The target was an HTH luxR-type domain-containing protein from Pseudoalteromonas.

Target sequence: MSKLTDHDISLIIELRKTLSINVIADKFDVSEATIRYHLSASNQHKKQSLEILNAVKSDIAKGIKTSAACKKNNISTIRYQQLNKSLNTRRGVAI

Starting antibody Fv, numbered sequentially along each chain: VH: EVQLVESGGGLVQPGGSLRLSCAASGFTSSNYSQHWVRQAPGKGLEWVASIFISIGITSYADSVKGRFTISADTSKNTAYLQMNSLRAEDTAVYYCARDADEDDPIYRSSVMAYWGQGTLVTVSS VL: DIQMTQSPSSLSASVGDRVTITCRASQSVRKNLAWYQQKPGSAPSLLIYSASNLLSGVPSRFSGSRSGTDFTLTISSLQPEDFATYYCQQARFSRPYTFGQGTKVEIK

Folding the sequences together gives this model.
Amino acid sequence: MSKLTDHDISLIIELRKTLSINVIADKFDVSEATIRYHLSASNQHKKQSLEILNAVKSDIAKGIKTSAACKKNNISTIRYQQLNKSLNTRRGVAI
Amino acid sequence: EVQLVESGGGLVQPGGSLRLSCAASGFTSSNYSQHWVRQAPGKGLEWVASIFISIGITSYADSVKGRFTISADTSKNTAYLQMNSLRAEDTAVYYCARDADEDDPIYRSSVMAYWGQGTLVTVSS
Amino acid sequence: DIQMTQSPSSLSASVGDRVTITCRASQSVRKNLAWYQQKPGSAPSLLIYSASNLLSGVPSRFSGSRSGTDFTLTISSLQPEDFATYYCQQARFSRPYTFGQGTKVEIK
Repeated sequence: MSKLTDHDISLIIELRKTLSINVIADKFDVSEATIRYHLSASNQHKKQSLEILNAVKSDIAKGIKTSAACKKNNISTIRYQQLNKSLNTRRGVAI
Repeated sequence: EVQLVESGGGLVQPGGSLRLSCAASGFTSSNYSQHWVRQAPGKGLEWVASIFISIGITSYADSVKGRFTISADTSKNTAYLQMNSLRAEDTAVYYCARDADEDDPIYRSSVMAYWGQGTLVTVSS
Repeated sequence: DIQMTQSPSSLSASVGDRVTITCRASQSVRKNLAWYQQKPGSAPSLLIYSASNLLSGVPSRFSGSRSGTDFTLTISSLQPEDFATYYCQQARFSRPYTFGQGTKVEIK
């Protein structure tokens, strides 16, 4: 069983942008299956967040107030605003 | 033939700044880590900083955090170490080191496969 | 940070002797351990990666081994050109790289 930290998982996600899974697995001395597991879990969480965000945006487009759209989709207004900012922000610089 | 050449060392007063350069040639991959490792006179090796060039992931030894910045210019195949607020204990030979190319089996181990000749930094009044 | 405790700090041996240098990690580094040789006036050079893999061109008298967090570099028959200082290094990708204190090998 691998003992990858949250920091390790963050690095794996970034390295996957440019390195193959087998190279990453060797660098962290874990199995390819372990790497695939963590990448899949990260993508699934991101996909679920995008689905919730899009559902709220669709309701707002239909004329539902933001707070009511968030409640309908089981997300707080504060979390919706955080997700909307982070998922729609392009990353080029640390600002 | 692969080569790493450091430059920019010299004598500086405490509180001063220097910028070290590490020019690389003979490598074919842009997916690698570049490292700075220092060795005080008569002492052992101390890792200073690393950068994974293609995506700019950096890390620093606690002793230099906030004072040193590692960076790279991929168009020049050159990495840099900006050293600010220098102290007497920063006096050392500074080596640059890096990964093997991506097609070398050693690459998968993230070890310092290649080393430059070193450049001396002396911090004294 | 992962500390690497290397021993002995120095040793003297005759040509032909078997020499053993040890390195202990303060926590698991798995097999992510490298050994470097440094001759006076020169930069370090890689000898062994992944605890036991010899770099191409390194003489077969060098070997590395691992038992848990304990790592060993062995020179099976010491030669005059093996006069140097040897360093272990933990090479776990996501951790600060740390070196052992070094072992100076002197030939009698």

All structures and binding outcomes described here were computed, and none was measured.

## Variant 1: VH 54

VH Ser54→Leu, in CDR-H2, was predicted to leave binding about the same. Serine had only grazed target Thr18, whereas the larger leucine packed against it. Meanwhile VH Asn31 lost its packing on target Thr18 and Leu19, so gain and loss may have cancelled. The starting design remained the incumbent.

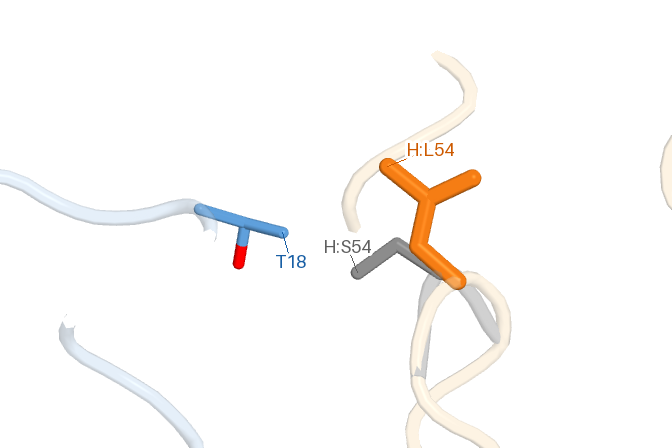
VH Ser54→Leu beside target Thr18, with the old side chain gray, the new one orange and the target blue. Each close-up shows one of several predicted models, with close polar atoms joined by dashes; the text counts only contacts that most of the models share.

## Variant 2: CDR-H3 and CDR-L3

Together, VH Asp99→Gly, Tyr107→Phe and Arg108→Leu and VL Phe93→Ile were predicted to diminish binding, and were dropped. VH Arg108 had formed a salt bridge with target Asp26, while VL Phe93 had rested against target Leu15, Lys27 and Phe28. Removing that charge and that ring plausibly hurt, but no reliable pose emerged to show how.

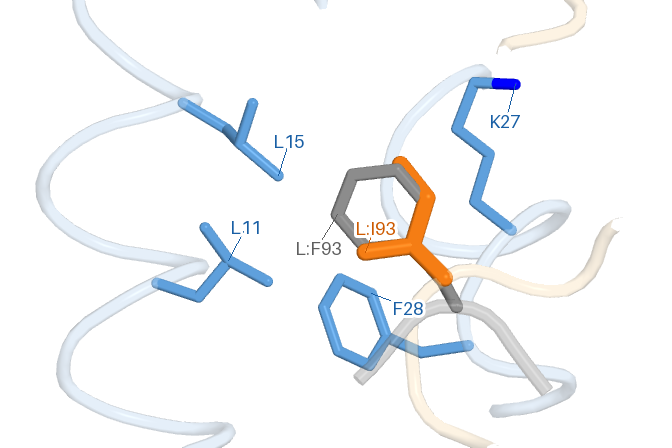
VL Phe93→Ile with target Leu11, Leu15, Lys27 and Phe28.

## Variant 3: VH 99

The CDR-H3 replacement VH Asp99→Glu was predicted to boost binding. Aspartate had scarcely reached target Lys27, but glutamate formed a salt bridge with it. Both carry the same charge, so the extra methylene probably helped by bringing the carboxylate within range of the lysine. This variant became the incumbent.

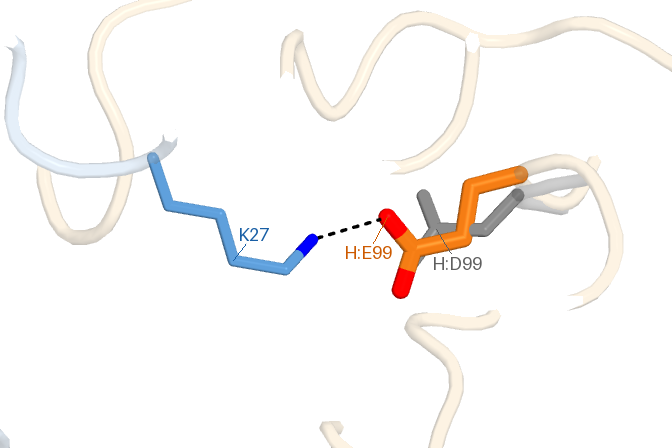
VH Asp99→Glu and target Lys27, with the old binder laid onto the new pose.

## Variant 4: VH 108

VH Arg108→Ile, also in CDR-H3, was predicted to diminish binding sharply and was rejected. The arginine had packed and paired its charge with target Asp26, and its backbone had hydrogen-bonded to that of target Lys27. The variant could not be placed with confidence, but a branched hydrocarbon was presumably a poor neighbor for an aspartate.

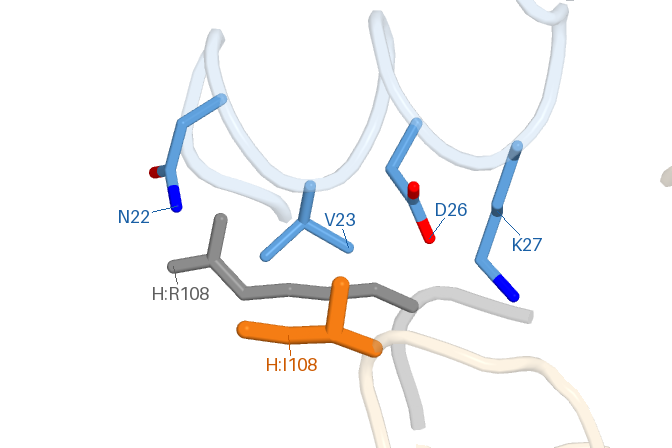
VH Arg108→Ile near target Asn22, Val23, Asp26 and Lys27.

## Variant 5: VL 93

Predicted binding hardly moved with VL Phe93→Tyr, in CDR-L3. Tyrosine preserved the ring's packing against target Leu15, Lys27 and Phe28 and extended it to Leu11, while VH Ile57 gained contact with target Glu14. The site apparently had room for a hydroxyl without rewarding it, and the incumbent stood.

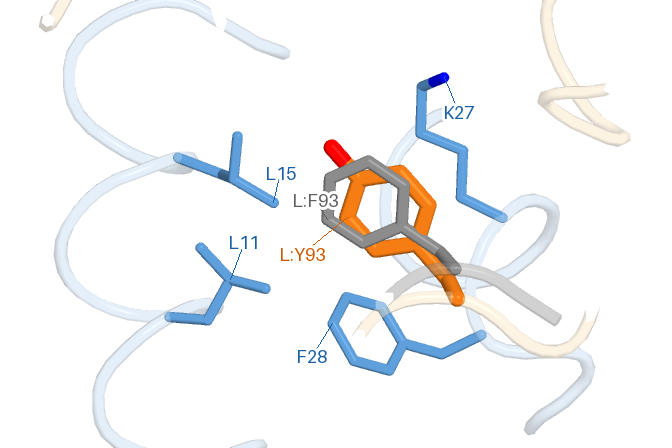
VL Phe93→Tyr among target Leu11, Leu15, Lys27 and Phe28.

## Variant 6: CDR-H3 and CDR-L1

Combining VH Glu102→Ser, Tyr107→Phe and Arg108→Tyr with VL Asn32→Lys was predicted to diminish binding. The pose shifted. VH Phe107 still held target Lys27 but traded Leu19 and Val23 for Leu15. VH Tyr108 lay against target Val23 without the former salt bridge to Asp26, and VH Ser102 gave up only a marginal touch on target Leu19. VL Lys32 gained hydrogen bonds to the target backbone at Asp26 and Lys27, seemingly too little compensation. Nothing was carried forward.

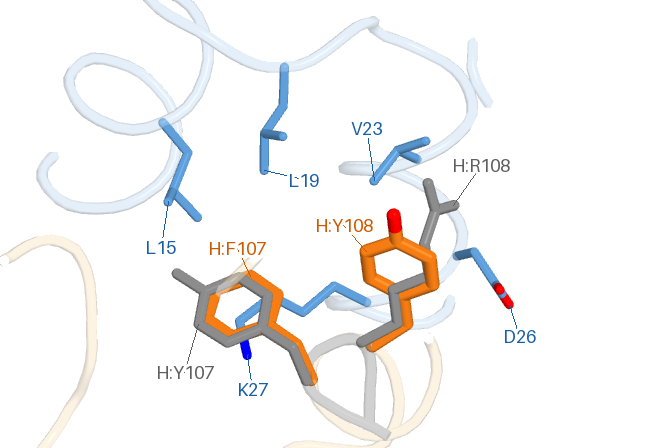
VH Tyr107→Phe and Arg108→Tyr near target Leu15, Leu19, Val23, Asp26 and Lys27, with the old binder laid onto the new pose.

## Variant 7: VH 30 and 107, VL 30 and 92

VH Ser30→Lys and Tyr107→Thr, with VL Arg30→Ile and Arg92→Gly, were predicted to diminish binding greatly and were discarded. No dependable pose was found. VH Ser30 and VL Arg92 had made little contact, so the likelier costs were the VH Tyr107 ring, which had covered target Leu19, Val23 and Lys27, and the salt bridge from VL Arg30 to target Asp29.

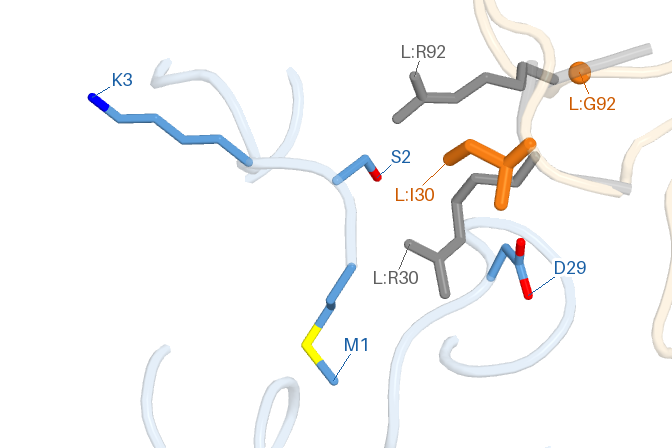
VL Arg30→Ile and Arg92→Gly with target Met1, Ser2, Lys3 and Asp29.

## Variant 8: VH 54, 108 and 110, VL 93

A variant bearing VH Ser54→Arg, Arg108→Ile and Ser110→Phe plus VL Phe93→Tyr was predicted to diminish binding severely. Its placement was uncertain, and it was not kept. VH Ile108 had been very damaging alone and could have sufficed here. Phenylalanine also lacked the hydroxyl with which VH Ser110 had hydrogen-bonded to target Lys27.

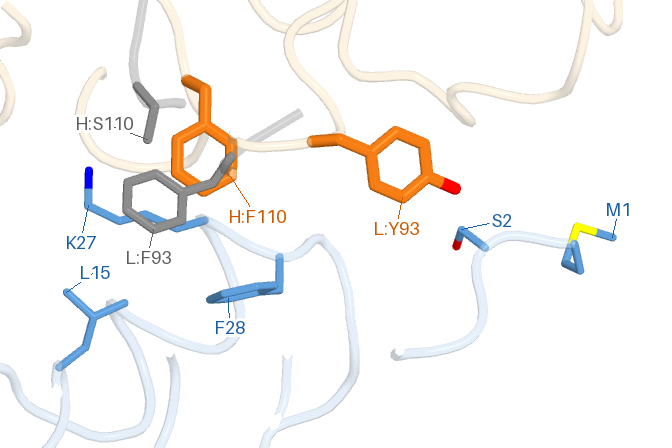
VL Phe93→Tyr and VH Ser110→Phe, laid onto the earlier pose, with target Met1, Ser2, Leu15, Lys27 and Phe28.

## Variant 9: VH 57

With VH Ile57→Phe, in CDR-H2, predicted binding was essentially unchanged. The ring kept isoleucine's contact with target Leu11 and reached His7 on the same helix. Elsewhere, target Asp29 gained a salt bridge from VL Lys31 and a hydrogen bond from VL Asn32. The contacts did not explain why these additions brought no benefit, and the incumbent stayed.

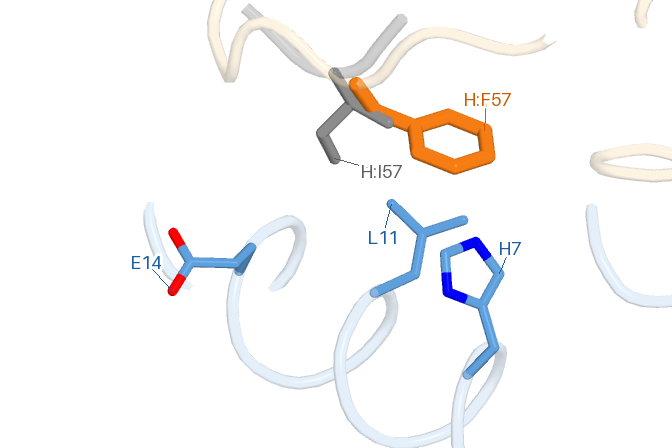
VH Ile57→Phe beside target His7, Leu11 and Glu14.

## Variant 10: VH 30

VH Ser30→Asn, in CDR-H1, made no appreciable difference to predicted binding. Serine had no steady partner, whereas asparagine hydrogen-bonded to target Asn74. A peripheral bond of this kind may merely replace one to water. The replacement was not adopted.

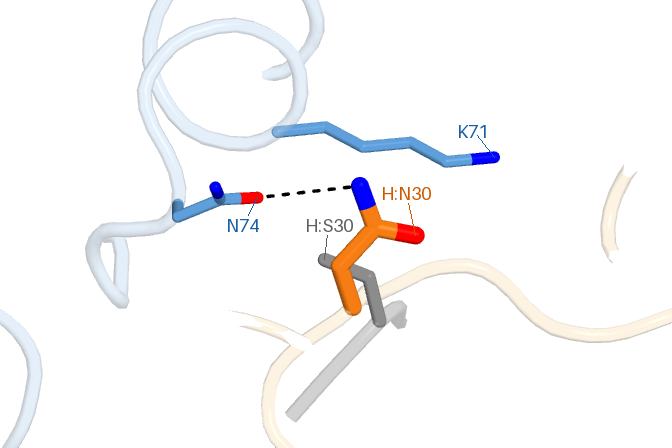
VH Ser30→Asn with target Lys71 and Asn74.

## Variant 11: VH 30, 57 and 99, VL 30

Taken together, VH Ser30→Thr, Ile57→Val and Glu99→Tyr and VL Arg30→Asn were predicted to diminish binding steeply. Neutral residues could not reproduce the salt bridges from VH Glu99 to target Lys27 and from VL Arg30 to target Asp29. That was a plausible cause, although the new contacts could not be modelled reliably. The incumbent was retained.

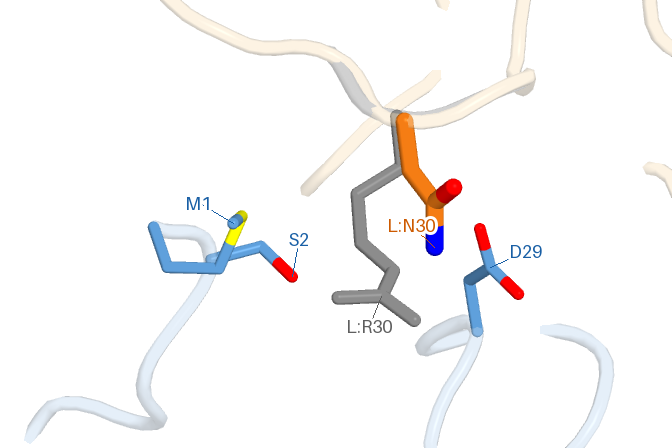
VL Arg30→Asn, laid onto the earlier pose, near target Met1, Ser2 and Asp29.

## Variant 12: CDR-H2 and CDR-L3

VH Phe52→Trp and Ser54→Ile, alongside VL Phe93→Ser and Arg95→Lys, were predicted to diminish binding greatly and were set aside. Both phenylalanines had pressed against target Leu15, and VL Arg95 had paired with target Asp8. Enlarging one ring while deleting the other may have spoiled the fit around the leucine, though no trustworthy pose supported a firmer reading.

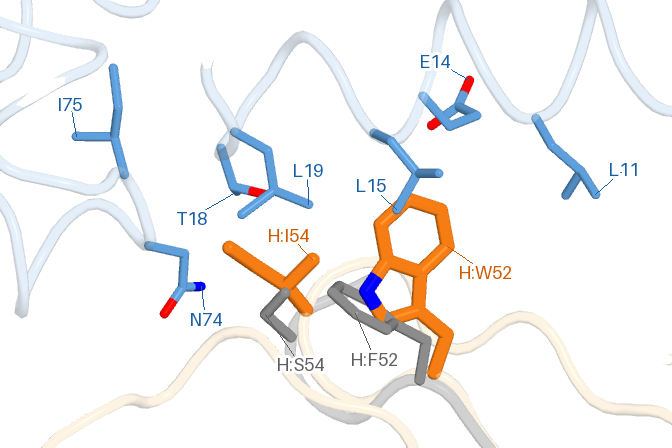
VH Phe52→Trp and Ser54→Ile, laid onto the earlier pose, with target Leu11, Glu14, Leu15, Thr18 and Leu19.

## Variant 13: VH 107 and 108, VL 30 and 31

The set VH Tyr107→Gln and Arg108→His with VL Arg30→Gly and Lys31→Arg was predicted to diminish binding sharply. It removed the ring lying over target Leu19 and Val23, as well as the arginines paired with target Asp26 and Asp29. The new VL Arg31 apparently could not make up for them. The pose was unresolved, and the incumbent held.

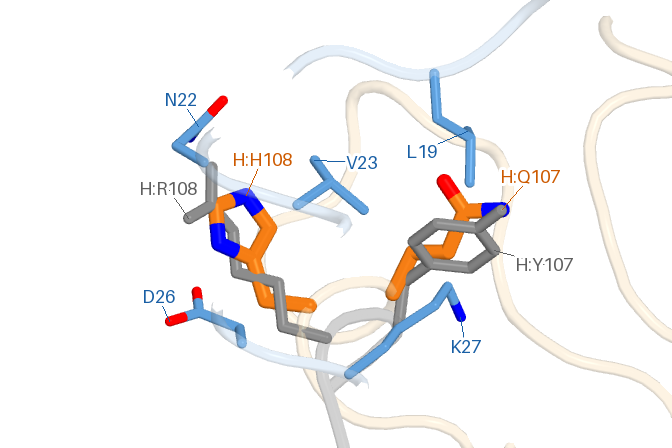
VH Tyr107→Gln and Arg108→His with target Leu19, Asn22, Val23, Asp26 and Lys27.

## Variant 14: VH 108

On its own, VH Arg108→Gly was predicted to diminish binding, and it was not kept. Glycine only brushed target Asp26 and Lys27, which arginine had held. The salt bridge from VL Arg30 to target Asp29 and the hydrogen bond from VL Ser94 to target Asp8 also vanished, suggesting that VH Arg108 steadied the wider interface. Isoleucine had cost more, perhaps because it added ill-fitting bulk to the loss of charge.

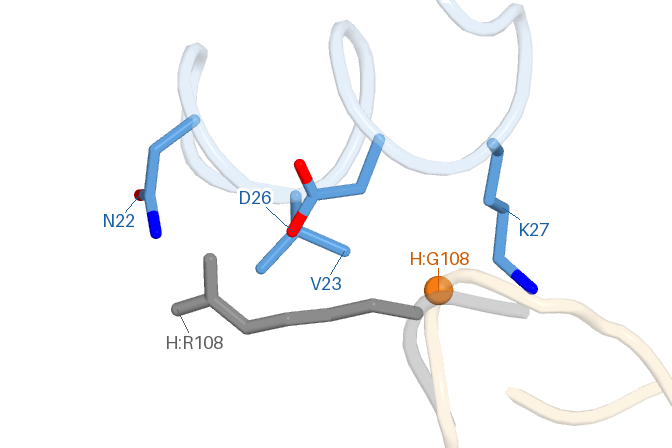
VH Arg108→Gly near target Asn22, Val23, Asp26 and Lys27.

## Variant 15: CDR-H2 and CDR-H3

VH Phe52→Tyr, Glu99→Asp, Tyr107→Glu and Ser110→Lys were jointly predicted to diminish binding severely, and were rejected. VH Glu99, Tyr107 and Ser110 had all converged on target Lys27. Shortening the acid, removing the ring and introducing a like charge probably dismantled that lysine's surroundings, although no convincing pose was obtained.

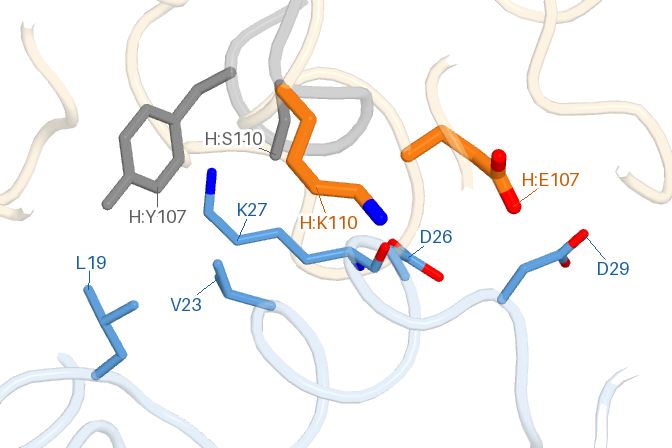
VH Tyr107→Glu and Ser110→Lys, laid onto the earlier pose, with target Leu19, Val23, Asp26, Lys27 and Asp29.

## Variant 16: VH 55, 99 and 110, VL 94

Introducing VH Ile55→Thr, Glu99→Asp and Ser110→Arg with VL Ser94→Met was predicted to diminish binding greatly. The geometry was left in doubt, but target Lys27 would again have faced a shorter acid and a positive neighbor. Threonine also offered less nonpolar surface to target Glu14 and Leu15, and methionine could not donate serine's hydrogen bond to target Asp8. Any of these might have mattered, and none was kept.

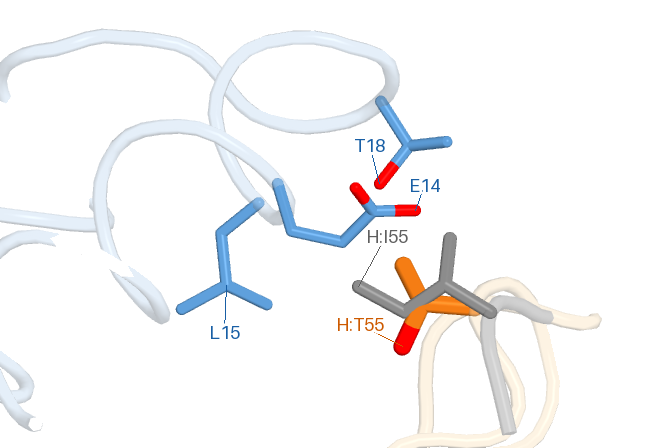
VH Ile55→Thr beside target Glu14, Leu15 and Thr18.

## Variant 17: VH 57 and 107, VL 93 and 95

VH Ile57→Phe and Tyr107→Phe, with VL Phe93→Tyr and Arg95→Ser, were predicted to boost binding greatly, and the variant became the incumbent. VH Phe57 spread from target Leu11 to His7 and Ser10, while VH Phe107 preserved tyrosine's contacts. VL Tyr93 added packing on target Leu11 and a main-chain hydrogen bond with Lys27. VL Ser95 surrendered the salt bridge to target Asp8.

Elsewhere, new hydrogen bonds joined VH Ser59 to target His7, the VL Arg30 backbone to target Asp29, and VL Asn32 to the target backbone at Asp26. VH Ser110 lost its bond to target Lys27.

No single replacement could take the credit. VH Phe57 and VL Tyr93 had each been neutral alone, and the other two were never isolated. Possibly the small serine let the rings settle more closely against the target helix.

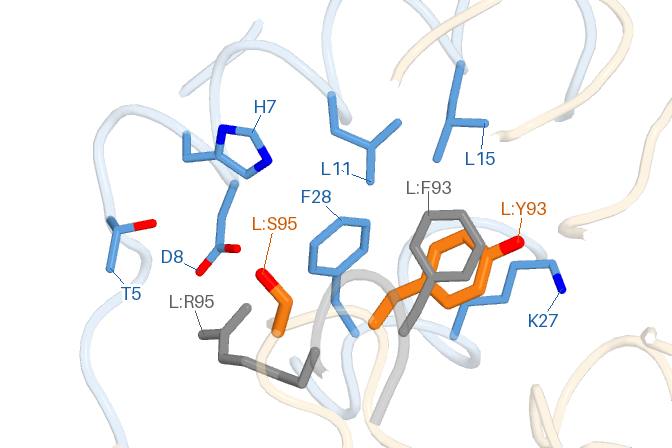
VL Phe93→Tyr and Arg95→Ser with target Thr5, His7, Asp8, Leu11, Leu15, Lys27 and Phe28.

## Variant 18: VL 32

In CDR-L1, VL Asn32→Phe was predicted to diminish binding and was dropped. The ring still touched target Asp29 but could not make the amide's hydrogen bonds to the target backbone at Asp26 and Lys27. The backbones of VL Arg30 and Lys31 lost their bonds to target Asp29, as did VH Ser59 to target His7. These losses apparently outweighed the restored bond between VH Ser110 and target Lys27.

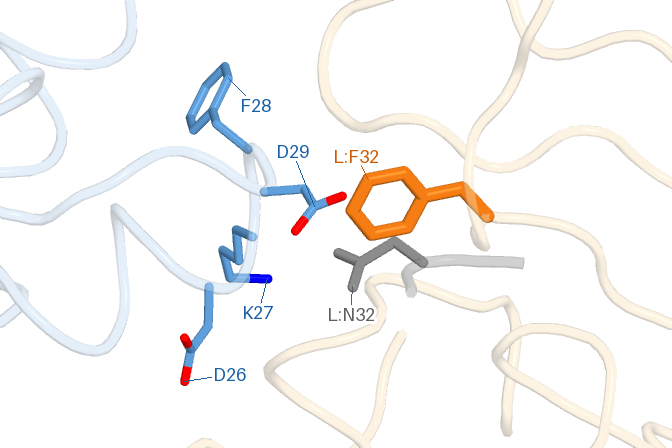
VL Asn32→Phe with target Asp26, Lys27, Phe28 and Asp29.

## What the predictions favored

The best design was variant 17: VH: EVQLVESGGGLVQPGGSLRLSCAASGFTSSNYSQHWVRQAPGKGLEWVASIFISIGFTSYADSVKGRFTISADTSKNTAYLQMNSLRAEDTAVYYCAREADEDDPIFRSSVMAYWGQGTLVTVSS VL: DIQMTQSPSSLSASVGDRVTITCRASQSVRKNLAWYQQKPGSAPSLLIYSASNLLSGVPSRFSGSRSGTDFTLTISSLQPEDFATYYCQQARYSSPYTFGQGTKVEIK

It carried VH Ile57→Phe, Asp99→Glu and Tyr107→Phe with VL Phe93→Tyr and Arg95→Ser. Together these were predicted to boost binding greatly over the start, in an interface modelled with moderate confidence.

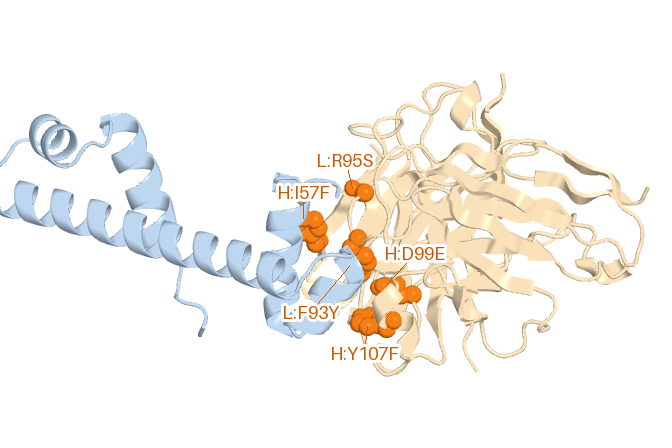
The whole final complex, with the target pale blue, the binder pale orange and side chains that differ from the start as orange spheres.

The predictions favored matching the charges of target Asp26, Lys27 and Asp29. Single replacements supported arginine at VH 108 opposite Asp26, and glutamate over aspartate at VH 99 opposite Lys27. Support for VL Arg30 opposite Asp29 came only from combined replacements. The adjoining target backbone was better served by asparagine than by phenylalanine at VL 32.

The target's helical surface, including Leu11, Leu15, Leu19 and Val23, was best covered by phenylalanines at VH 52, 57 and 107, isoleucine at VH 55 and tyrosine at VL 93, accompanied by serine at VL 95. That preference applied to the set as a whole, since extra packing alone changed little, as did a peripheral hydrogen bond. The changes to avoid, as modelled, were removing VH Arg108, putting a nonpolar ring at VL 32, and combinations that stripped the rings from VH 107 or VL 93 or placed bulk or positive charge at VH 110, beside target Lys27.